# Fitting a minibinder to a Sphingomonadales thioesterase

How does a small protein grip a surface made mostly of loops? This site on a thioesterase family protein from Sphingomonadales mixes prolines, aromatic rings, charges and exposed backbone, so a partner must balance nonpolar packing against hydrogen bonding. All structures and binding outcomes here are computed predictions, not measurements.

Target sequence: MVAAGEWLASALVDAGRVEGEIPNDWKQGRTCYGGLSSALAWRAAATLLPDLPPLRSAQIAFVGPVEGHVTGSARLLRRGRSSAFVEAELKGPQGVVLKAIFACLDERPSRAELAAAPAPPGPAAGEIPQELPESAPAFVRKMEFAHSLPPDETGEPLLRRWVRLREREGLDATTELLLMGDGLPPAAIRLLDGTGPVSSATWTLNIVTADPRTHDGWWLLQSRSDQAQRGLSAESCEIWNSAGEAVATGSQTVSIFG

Starting minibinder, 81 residues: DDDFFHNQQIFVPLPDDGGRYEVNWAEIIEFDPDNPRRVKLRVALKDKVEDEVREYIADAVYDRETGFYSLDADIDDLEEV

Structure prediction before any mutation:
């Protein structure tokens, strides 16, 4: 079993450059789990330059299957006084498989303040554990899950779960957030009658909190299908820490084949 | 062009084999629009005795009540890739 933090550390070849073999037990189908591939791209970007401002936005396209031997590189798109935009790219045997733009932005005093919505009410992090069946894929078994609310009996296209990585060594908070933030399947699966594949095309994550970490590794993840038609779903995503404080918001566009 | 399927979580219960095999990953690679609960999977199984992962092609049926994809054949009868 391959620990994410150790693997990500071993993949760093040089500043702004990563390389490695995708571990079989991190695959989600033939492709790498999107959280791990996104974290790998961030490893390239985060090491490109010293003193980057904090990550405030990740915009990720899952272009092709991330499998086998993968190389990754980052390049600076622009560096200003208080901002840096870094592009990262992963390549597999067939060419580009992931593209990302990371916006790293300093904070400043402002009169514009708006408190984030708190986490929905429910059990505390880890209070009601969810046991995983042995039928679960290997990458899912690297995680712990806990219930947030009873299953939605109305069939609403919303998923919400507490998720924690079992082996968190060697991960900083931003890397862990990217790794874990992709931990739910698309909410559009709630609209399917158990048929047809789904596939995430893009993932945007916005991070404005001063401290994007959690305690004891627990993240509350939520995804919702806001509109689905013509084989596509527009999804919103939200992440809270173990104290119920908002950490990030985001979105995905998802293809539906059913 | 072949479709690329990202962000699926496919749960595959295995036949009772004494705990020899474990699912690493599975992917829906074909489905019939007229019978969408029947699919063809590519499944990577870890053989814990030989300590290796092998890939197979298998027909499977989705069970709405469990959320699992059950294989139509025993592991010994699956087509290895």
């Amino acid at each position: 079993m391959v620990a994410a933090g150790e693997w990500l550390a071993s993949a760093l070849v040089d500043a702004g450059r990563v390389e490695g073999e995708i571990p079989n037990d991190w695959k989600q189908g033939r492709t790498c789990y999107g959280g791990l591939s996104s974290a790998l791209a961030w490893r390239a970007a985060a090491t490109l330059l010293p003193d980057l401002p904090p990550l405030r936005s990740a915009q990720i396209a899952f272009v092709g299957p991330v499998e086998g031997h993968v190389t990754g590189s980052a390049r600076l798109l622009r560096r200003g006084r208080s901002s840096a935009f870094v592009e990262a790219e992963l390549k597999g045997p067939q060419g580009v498989v992931l593209k990302a733009i990371f916006a790293c932005l300093d904070e400043r005093p402002s009169r514009a303040e708006l408190a984030a919505a708190p986490a929905p009410p429910g059990p505390a992090a880890g209070e009601i554990p969810q046991e995983l069946p042995e039928s679960a894929p290997a990458f899912v078994r690297k995680m712990e899950f806990a219930h947030s609310l009873p299953p939605d009996e109305t069939g609403e296209p919303l998923l919400r779960r507490w998720v924690r990585l079992r082996e968190r060594e060697g991960l900083d908070a931003t890397t862990e957030l990217l790794l874990m933030g992709d931990g739910l399947p698309p909410a559009a699966i709630r609209l399917l009658d158990g048929t047809g594949p789904v596939s995430s095309a893009t993932w945007t994550l916005n991070i404005v909190t001063a401290d994007p970490r959690t305690h004891d590794g627990w993240w509350l993840l939520q995804s919702r299908s806001d509109q689905a038609q013509r084989g596509l779903s527009a999804e919103s995503c939200e992440i809270w820490n173990s104290a119920g404080e908002a950490v990030a918001t985001g979105s995905q566009t998802v293809s539906i084949f059913g | 062009d072949d479709d690329f399927f990202h962000n699926q979580q496919i749960f595959v219960p295995l036949p009772d084999d004494g705990g020899r095999y474990e699912v690493n990953w599975a992917e829906i690679i074909e489905f019939d629009p007229d019978n969408p609960r029947r699919v063809k999977l590519r499944v990577a199984l870890k053989d814990k005795v030989e300590d290796e992962v092998r890939e197979y092609i298998a027909d499977a049926v989705y069970d709405r009540e469990t959320g699992f994809y059950s294989l139509d054949a025993d592991i010994d009868d699956l087509e290895e890739v």

Each candidate edits the current lead, initially this starting design, and is compared with it.

## F11Y/I28A/F31L

Problem: Binder loop residue F11 rests on target P133, S135, A136 and P137. Strand residue I28 touches target P197, while loop residue F31 covers target G196, P197 and F257. Is F11Y/I28A/F31L predicted to be a weaker or stronger partner?

Solution: Weaker, it appears. Y11 and A28 keep their partners, and L31 trades target G196 for T195. Smaller side chains may cover target P197 less well, though the edits cannot be separated.

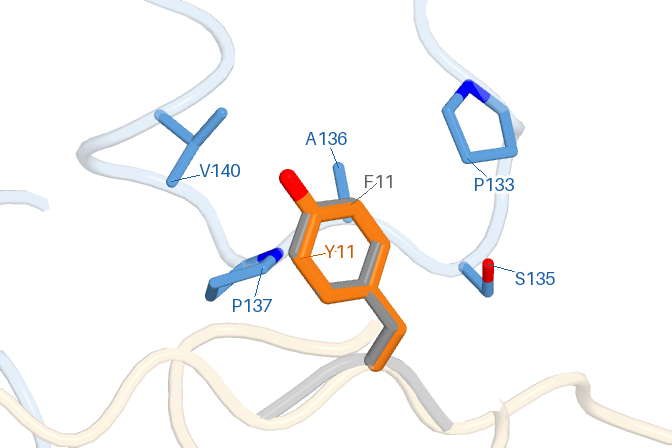
F11Y beside target P133, S135, A136 and P137, with the old side chain gray, the new one orange and target residues blue. In every panel, a dashed line is a polar contact in that particular model; only those that persist from model to model count as bonds in the text.

## H6F/F68Q

Problem: Binder loop residue H6 touches target F62 and hydrogen-bonds through its backbone to S199 and S200. Strand residue F68 lies against target P133. For predicted binding, is H6F/F68Q an upgrade or a downgrade?

Solution: An upgrade, and both edits carry forward. F6 settles on target P197 and F257, and Q68 hydrogen-bonds to target S135. Binder F5 takes over the bond to target S199, and binder N7 pairs backbones with target V198. The loop seems to shift register, perhaps giving its rings better nonpolar seats.

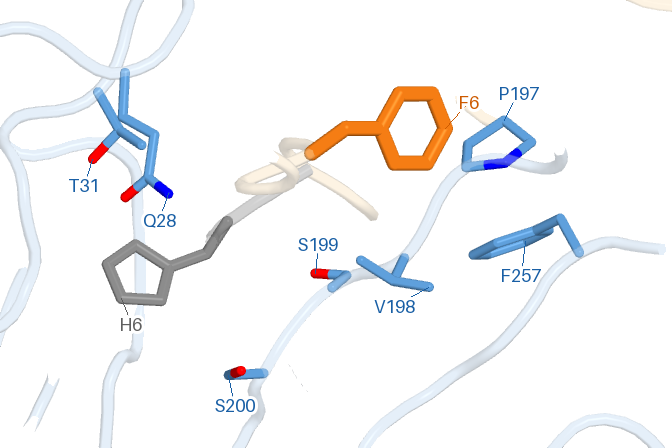
H6F among target P197, V198, S199, S200 and F257.

## E22Q

Problem: Binder strand residue E22 forms a salt bridge with target R141. Categorise the predicted effect of E22Q: affinity-enhancing, affinity-reducing or affinity-neutral.

Solution: About neutral, so the lead stands. Q22 loses the salt bridge but lies against target R141, suggesting that the charge itself adds little.

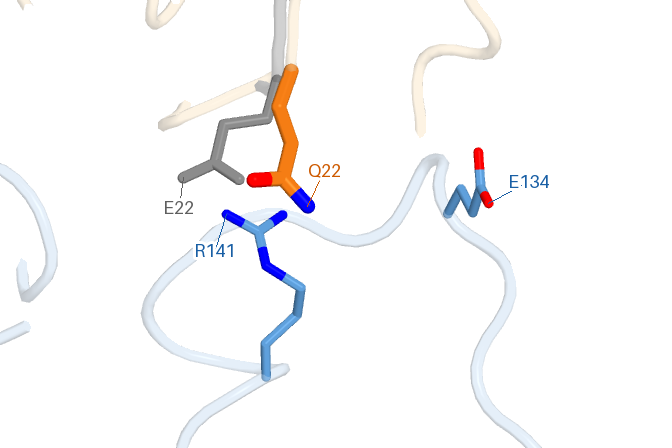
E22Q near target E134 and R141.

## F5E/Q9W/F31R

Problem: In the binder's loops, F5 contacts target T31 and F62 through P65, and F31 covers target P197 and F257. Q9 touches target F139, V140 and P185 and hydrogen-bonds to G183's backbone. Should we expect F5E/Q9W/F31R to bind more weakly or more strongly?

Solution: More weakly. E5 moves to target P197 and F257, while binder F6 leaves them for target G64 and P65. W9 adds target L184, and R31 exchanges target F257 for a hydrogen bond to T195. Putting charges where rings covered nonpolar surface is a plausible cost.

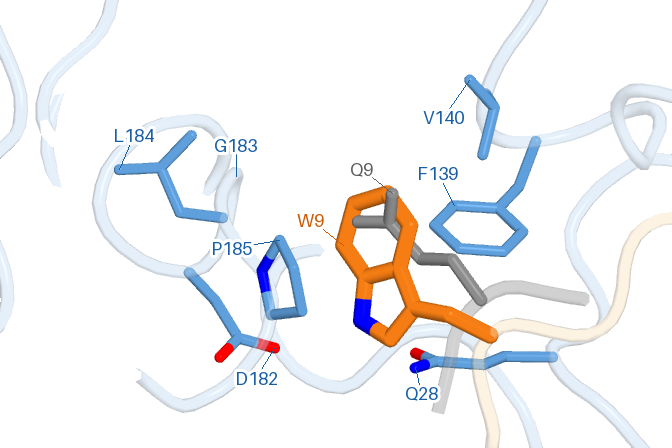
Q9W amid target F139, V140, G183, L184 and P185.

## F11W/Y69D

Problem: Binder F11 sits on target P133 and S135 through P137, while strand residue Y69 only grazes target G194 through G196. Is F11W/Y69D a predicted upgrade or downgrade?

Solution: A downgrade. W11 additionally reaches target L132 and V140, but D69 lands by nonpolar target L159 and P185, poor company for a carboxylate. Binder Q9 and Q68 also lose their hydrogen bonds, which may outweigh the added packing.

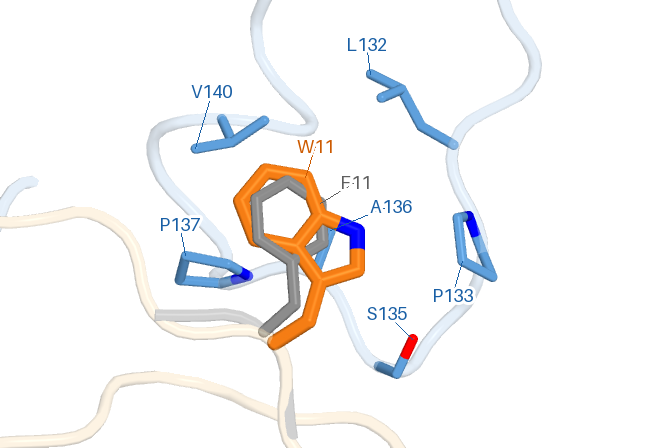
F11W against target L132, P133, P137 and V140.

## F6Y/V23D/N24L

Problem: Binder F6 lies on target P197 and F257. On the binder's first strand, the backbones of V23 and N24 hydrogen-bond to target R141 and A138, respectively. Categorise F6Y/V23D/N24L by its expected effect on affinity.

Solution: Strongly affinity-reducing in the prediction. No reliable bound arrangement emerges, so contacts cannot identify the cause. Aspartate's poor fit to strands is one possibility.

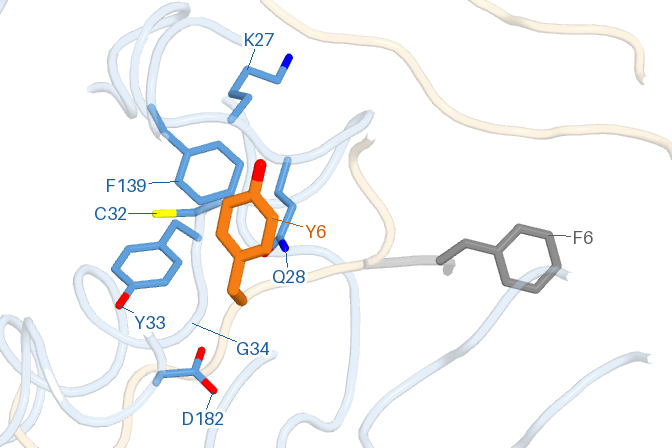
F6Y, overlaid on the earlier design's pose, near target Q28, Y33 and F139.

## Q9K/F11N/R37E

Problem: Binder Q9 touches target F139, V140 and P185, F11 covers the target's P133 to P137 loop, and loop residue R37 pairs with target D193. Does Q9K/F11N/R37E make a weaker or stronger modelled partner?

Solution: Far weaker, with no dependable placement on the target. A charge beside nonpolar residues, a lost ring and a reversed salt bridge could each contribute.

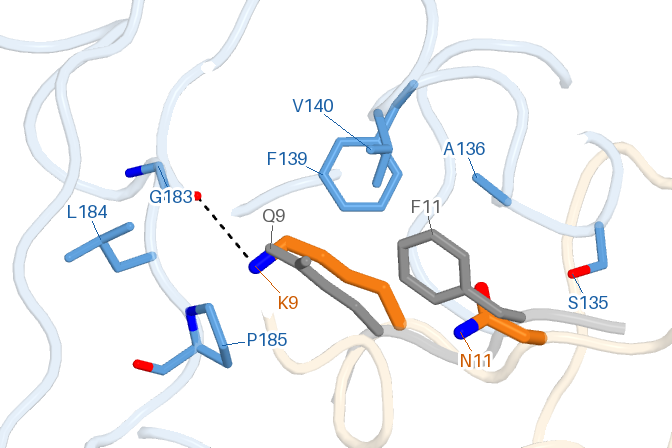
Q9K and F11N with target S135, A136, F139, V140 and P185.

## D1M/N7H/E27D

Problem: Binder D1, at the chain's tip, brushes target F257. Loop residue N7 hydrogen-bonds to target Q28, V198 and S200, and strand residue E27 touches target G29. Is D1M/N7H/E27D an upgrade or a downgrade for computed binding?

Solution: A large downgrade. M1 finds no lasting contact, and D27 stays on target G29. H7 touches target T31, F62, S199 and S200 without asparagine's hydrogen bonds, making that lost network the likeliest cause.

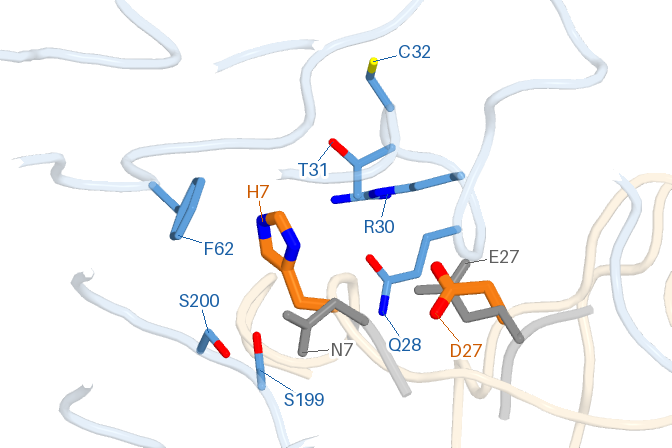
N7H and E27D near target Q28, R30, T31, F62 and S200.

## V23N

Problem: Binder V23 hydrogen-bonds to target R141 through its backbone. Would you predict V23N to enhance affinity, reduce it or leave it alone?

Solution: It sharply reduces predicted affinity, leaving no trustworthy pose. Asparagine has the same backbone atoms, so the lost bond has no direct explanation. Branched valine favors strands and may hold this segment in shape.

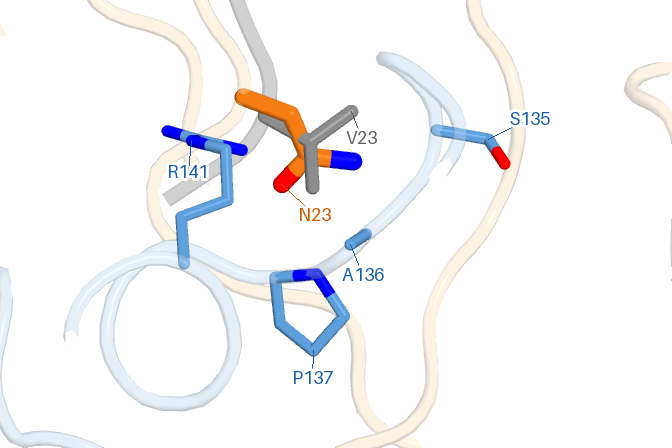
V23N, superposed on the earlier design's pose, beside target S135, P137 and R141.

## Q9I/I10L/F11N

Problem: Binder Q9 contacts target F139, V140, G183 and P185. Along the same loop, I10 skims target S135 and P137, and F11 rests against both. Is Q9I/I10L/F11N expected to be a weaker or stronger partner?

Solution: Much weaker, again without a credible pose. Both candidates containing F11N fare this way, which casts suspicion on losing the ring, although both also edit position 9.

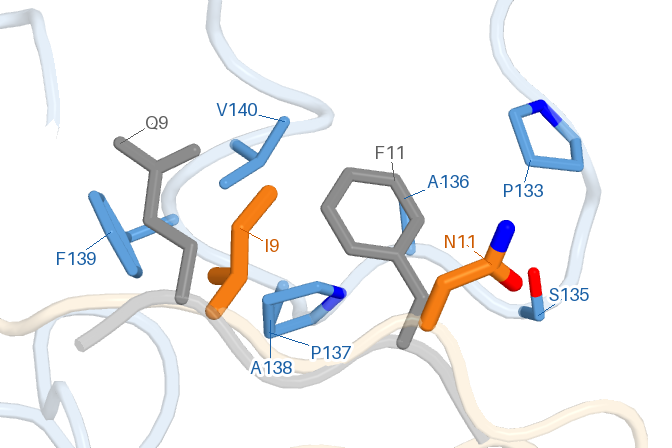
Q9I and F11N, placed on the earlier design's pose, with target P133, P137, F139 and V140.

## Q9W

Problem: Binder Q9 sets a polar amide among target F139, V140 and P185, bonding to G183's backbone. For predicted binding, is Q9W alone an upgrade or a downgrade?

Solution: An upgrade, and it joins the lead. W9 gives up the hydrogen bond but keeps those neighbors and adds target F145 and L184. The broad indole probably fills this nonpolar hollow better. The earlier F5E/Q9W/F31R setback therefore points toward its other edits.

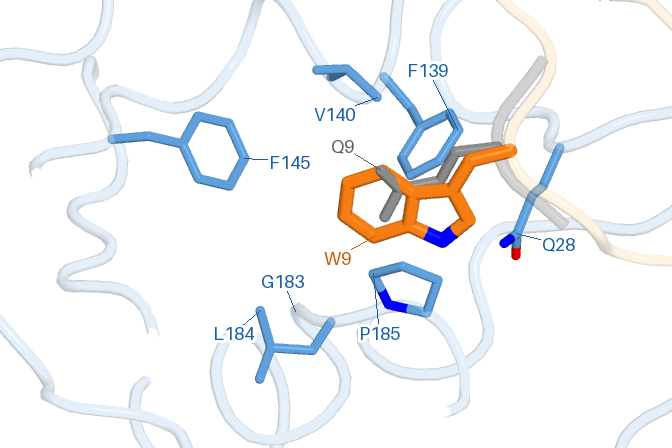
Q9W surrounded by target F139, V140, F145, L184 and P185.

## V23S/Q68N

Problem: Binder V23 bonds through its backbone to target R141, and Q68 hydrogen-bonds to target S135. Categorise the modelled effect of V23S/Q68N on affinity.

Solution: Affinity-reducing. Both bonds survive, although binder P36 loses its backbone pairing with target T195. The contacts explain little, but serine, like asparagine and aspartate, may support the strand less well than valine.

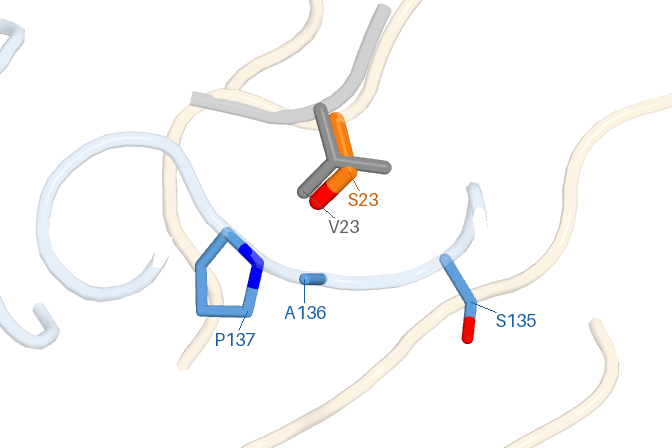
V23S next to target S135, A136 and P137.

## N7S/I10Y/W25R

Problem: Binder N7 hydrogen-bonds to target Q28, V198 and S200, I10 grazes target S135 and P137, and strand residue W25 lies on target K27 and G29. Is N7S/I10Y/W25R a weaker or stronger partner in the prediction?

Solution: Far weaker, it appears. S7 loses the hydrogen bonds, and Y10 makes only glancing contact. R25 bonds to target G29's backbone but brings positive charge near target K27. The lost network and the repulsion may both matter.

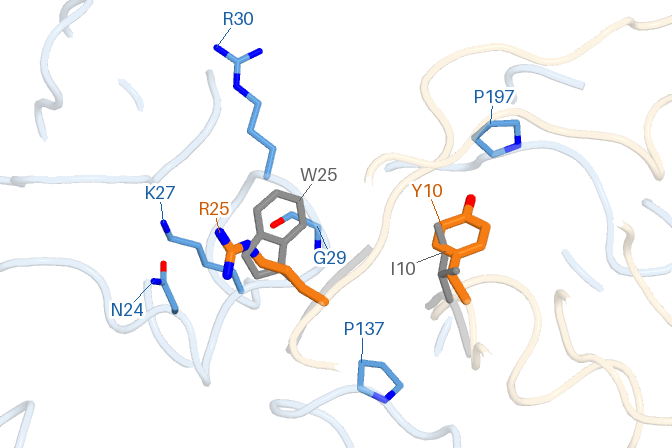
W25R and I10Y with target N24, K27, G29, P137 and P197.

## F4R/P13K/Q68E

Problem: Binder loop residues F4 and P13 touch the target, F4 at S255 and F257, and P13 at S135. Binder Q68 also hydrogen-bonds to target S135. Is F4R/P13K/Q68E an expected upgrade or downgrade?

Solution: An upgrade, and all three edits are kept. R4 retains target F257, K13 scarcely reaches target S135, and E68 both bonds to and presses against that serine. Binder F6 gains target V198. A carboxylate may suit the serine hydroxyl better, but no edit can be credited alone.

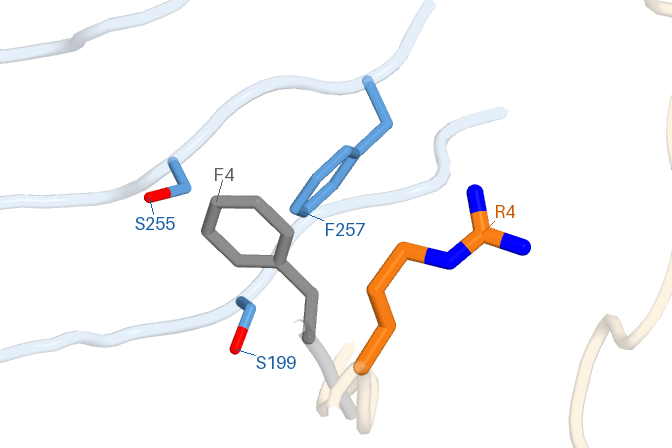
F4R near target S199, S255 and F257.

## E27I/I28V

Problem: Binder E27 touches target G29 and R30 and hydrogen-bonds to R30's backbone, while I28 rests on target P197. Categorise E27I/I28V by predicted affinity: enhancing, reducing or neutral.

Solution: Strongly reducing. V28 keeps target P197, but I27 cannot make the hydrogen bond, and binder R42 now sits near the like-charged target R30. The glutamate probably both anchors the strand and offsets positive charge.

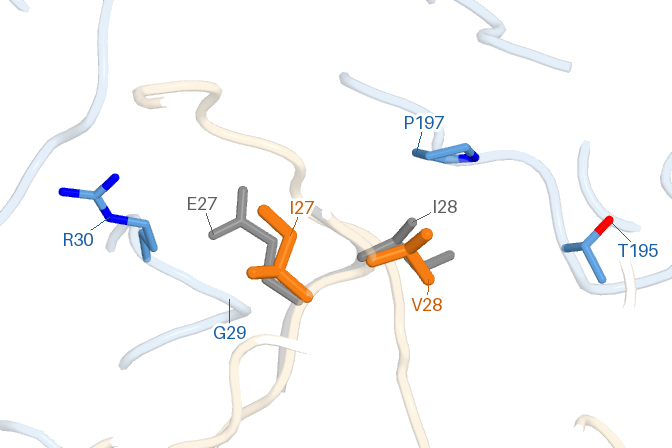
E27I and I28V alongside target G29, R30, T195 and P197.

## E22S/F31H

Problem: Binder E22 forms a salt bridge with target R141, and F31 covers target P197 and F257. Is E22S/F31H predicted to be a weaker or stronger partner?

Solution: Weaker, it appears. S22 hardly reaches target R141, and H31 swaps its packing for a hydrogen bond to target F257's backbone. Since E22Q is tolerated, lost packing at either position seems likelier to matter than lost charge.

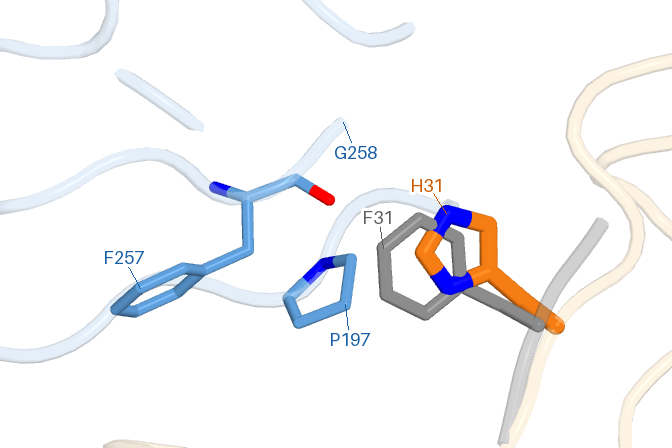
F31H beside target P197, F257 and G258.

## What this target wants

The best design carries F4R/H6F/Q9W/P13K/F68E relative to the start, and its predicted binding is far better, with a confidently modelled interface.

Its sequence: DDDRFFNQWIFVKLPDDGGRYEVNWAEIIEFDPDNPRRVKLRVALKDKVEDEVREYIADAVYDRETGEYSLDADIDDLEEV

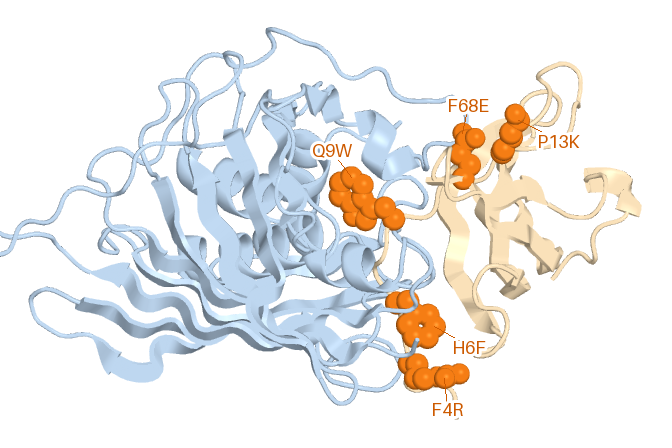
The whole final complex, with the target pale blue, the binder pale orange and side chains that differ from the start as orange spheres.

The predictions favor aromatic side chains on the target's nonpolar patches: binder F5 by target F62 and P65, binder F6 and F31 on target P197 and F257, and binder F11 on the target's P133 to P137 loop. The clearest single gain is tryptophan at binder position 9, among target F139, V140, F145 and P185.

They also favor well-placed hydrogen bonds: binder N7 to target Q28, V198 and S200, binder E27 to target R30, and binder E68 to target S135. Valine at binder position 23 appears to support the backbone bond to target R141, while position 22 accepts glutamate or glutamine.

The predictions argue against small polar residues at binder position 23. More tentatively, since these edits come in groups, they discourage replacing binder N7, F5, F11 or F31, making position 27 nonpolar, or placing positive charge beside target K27 and R30.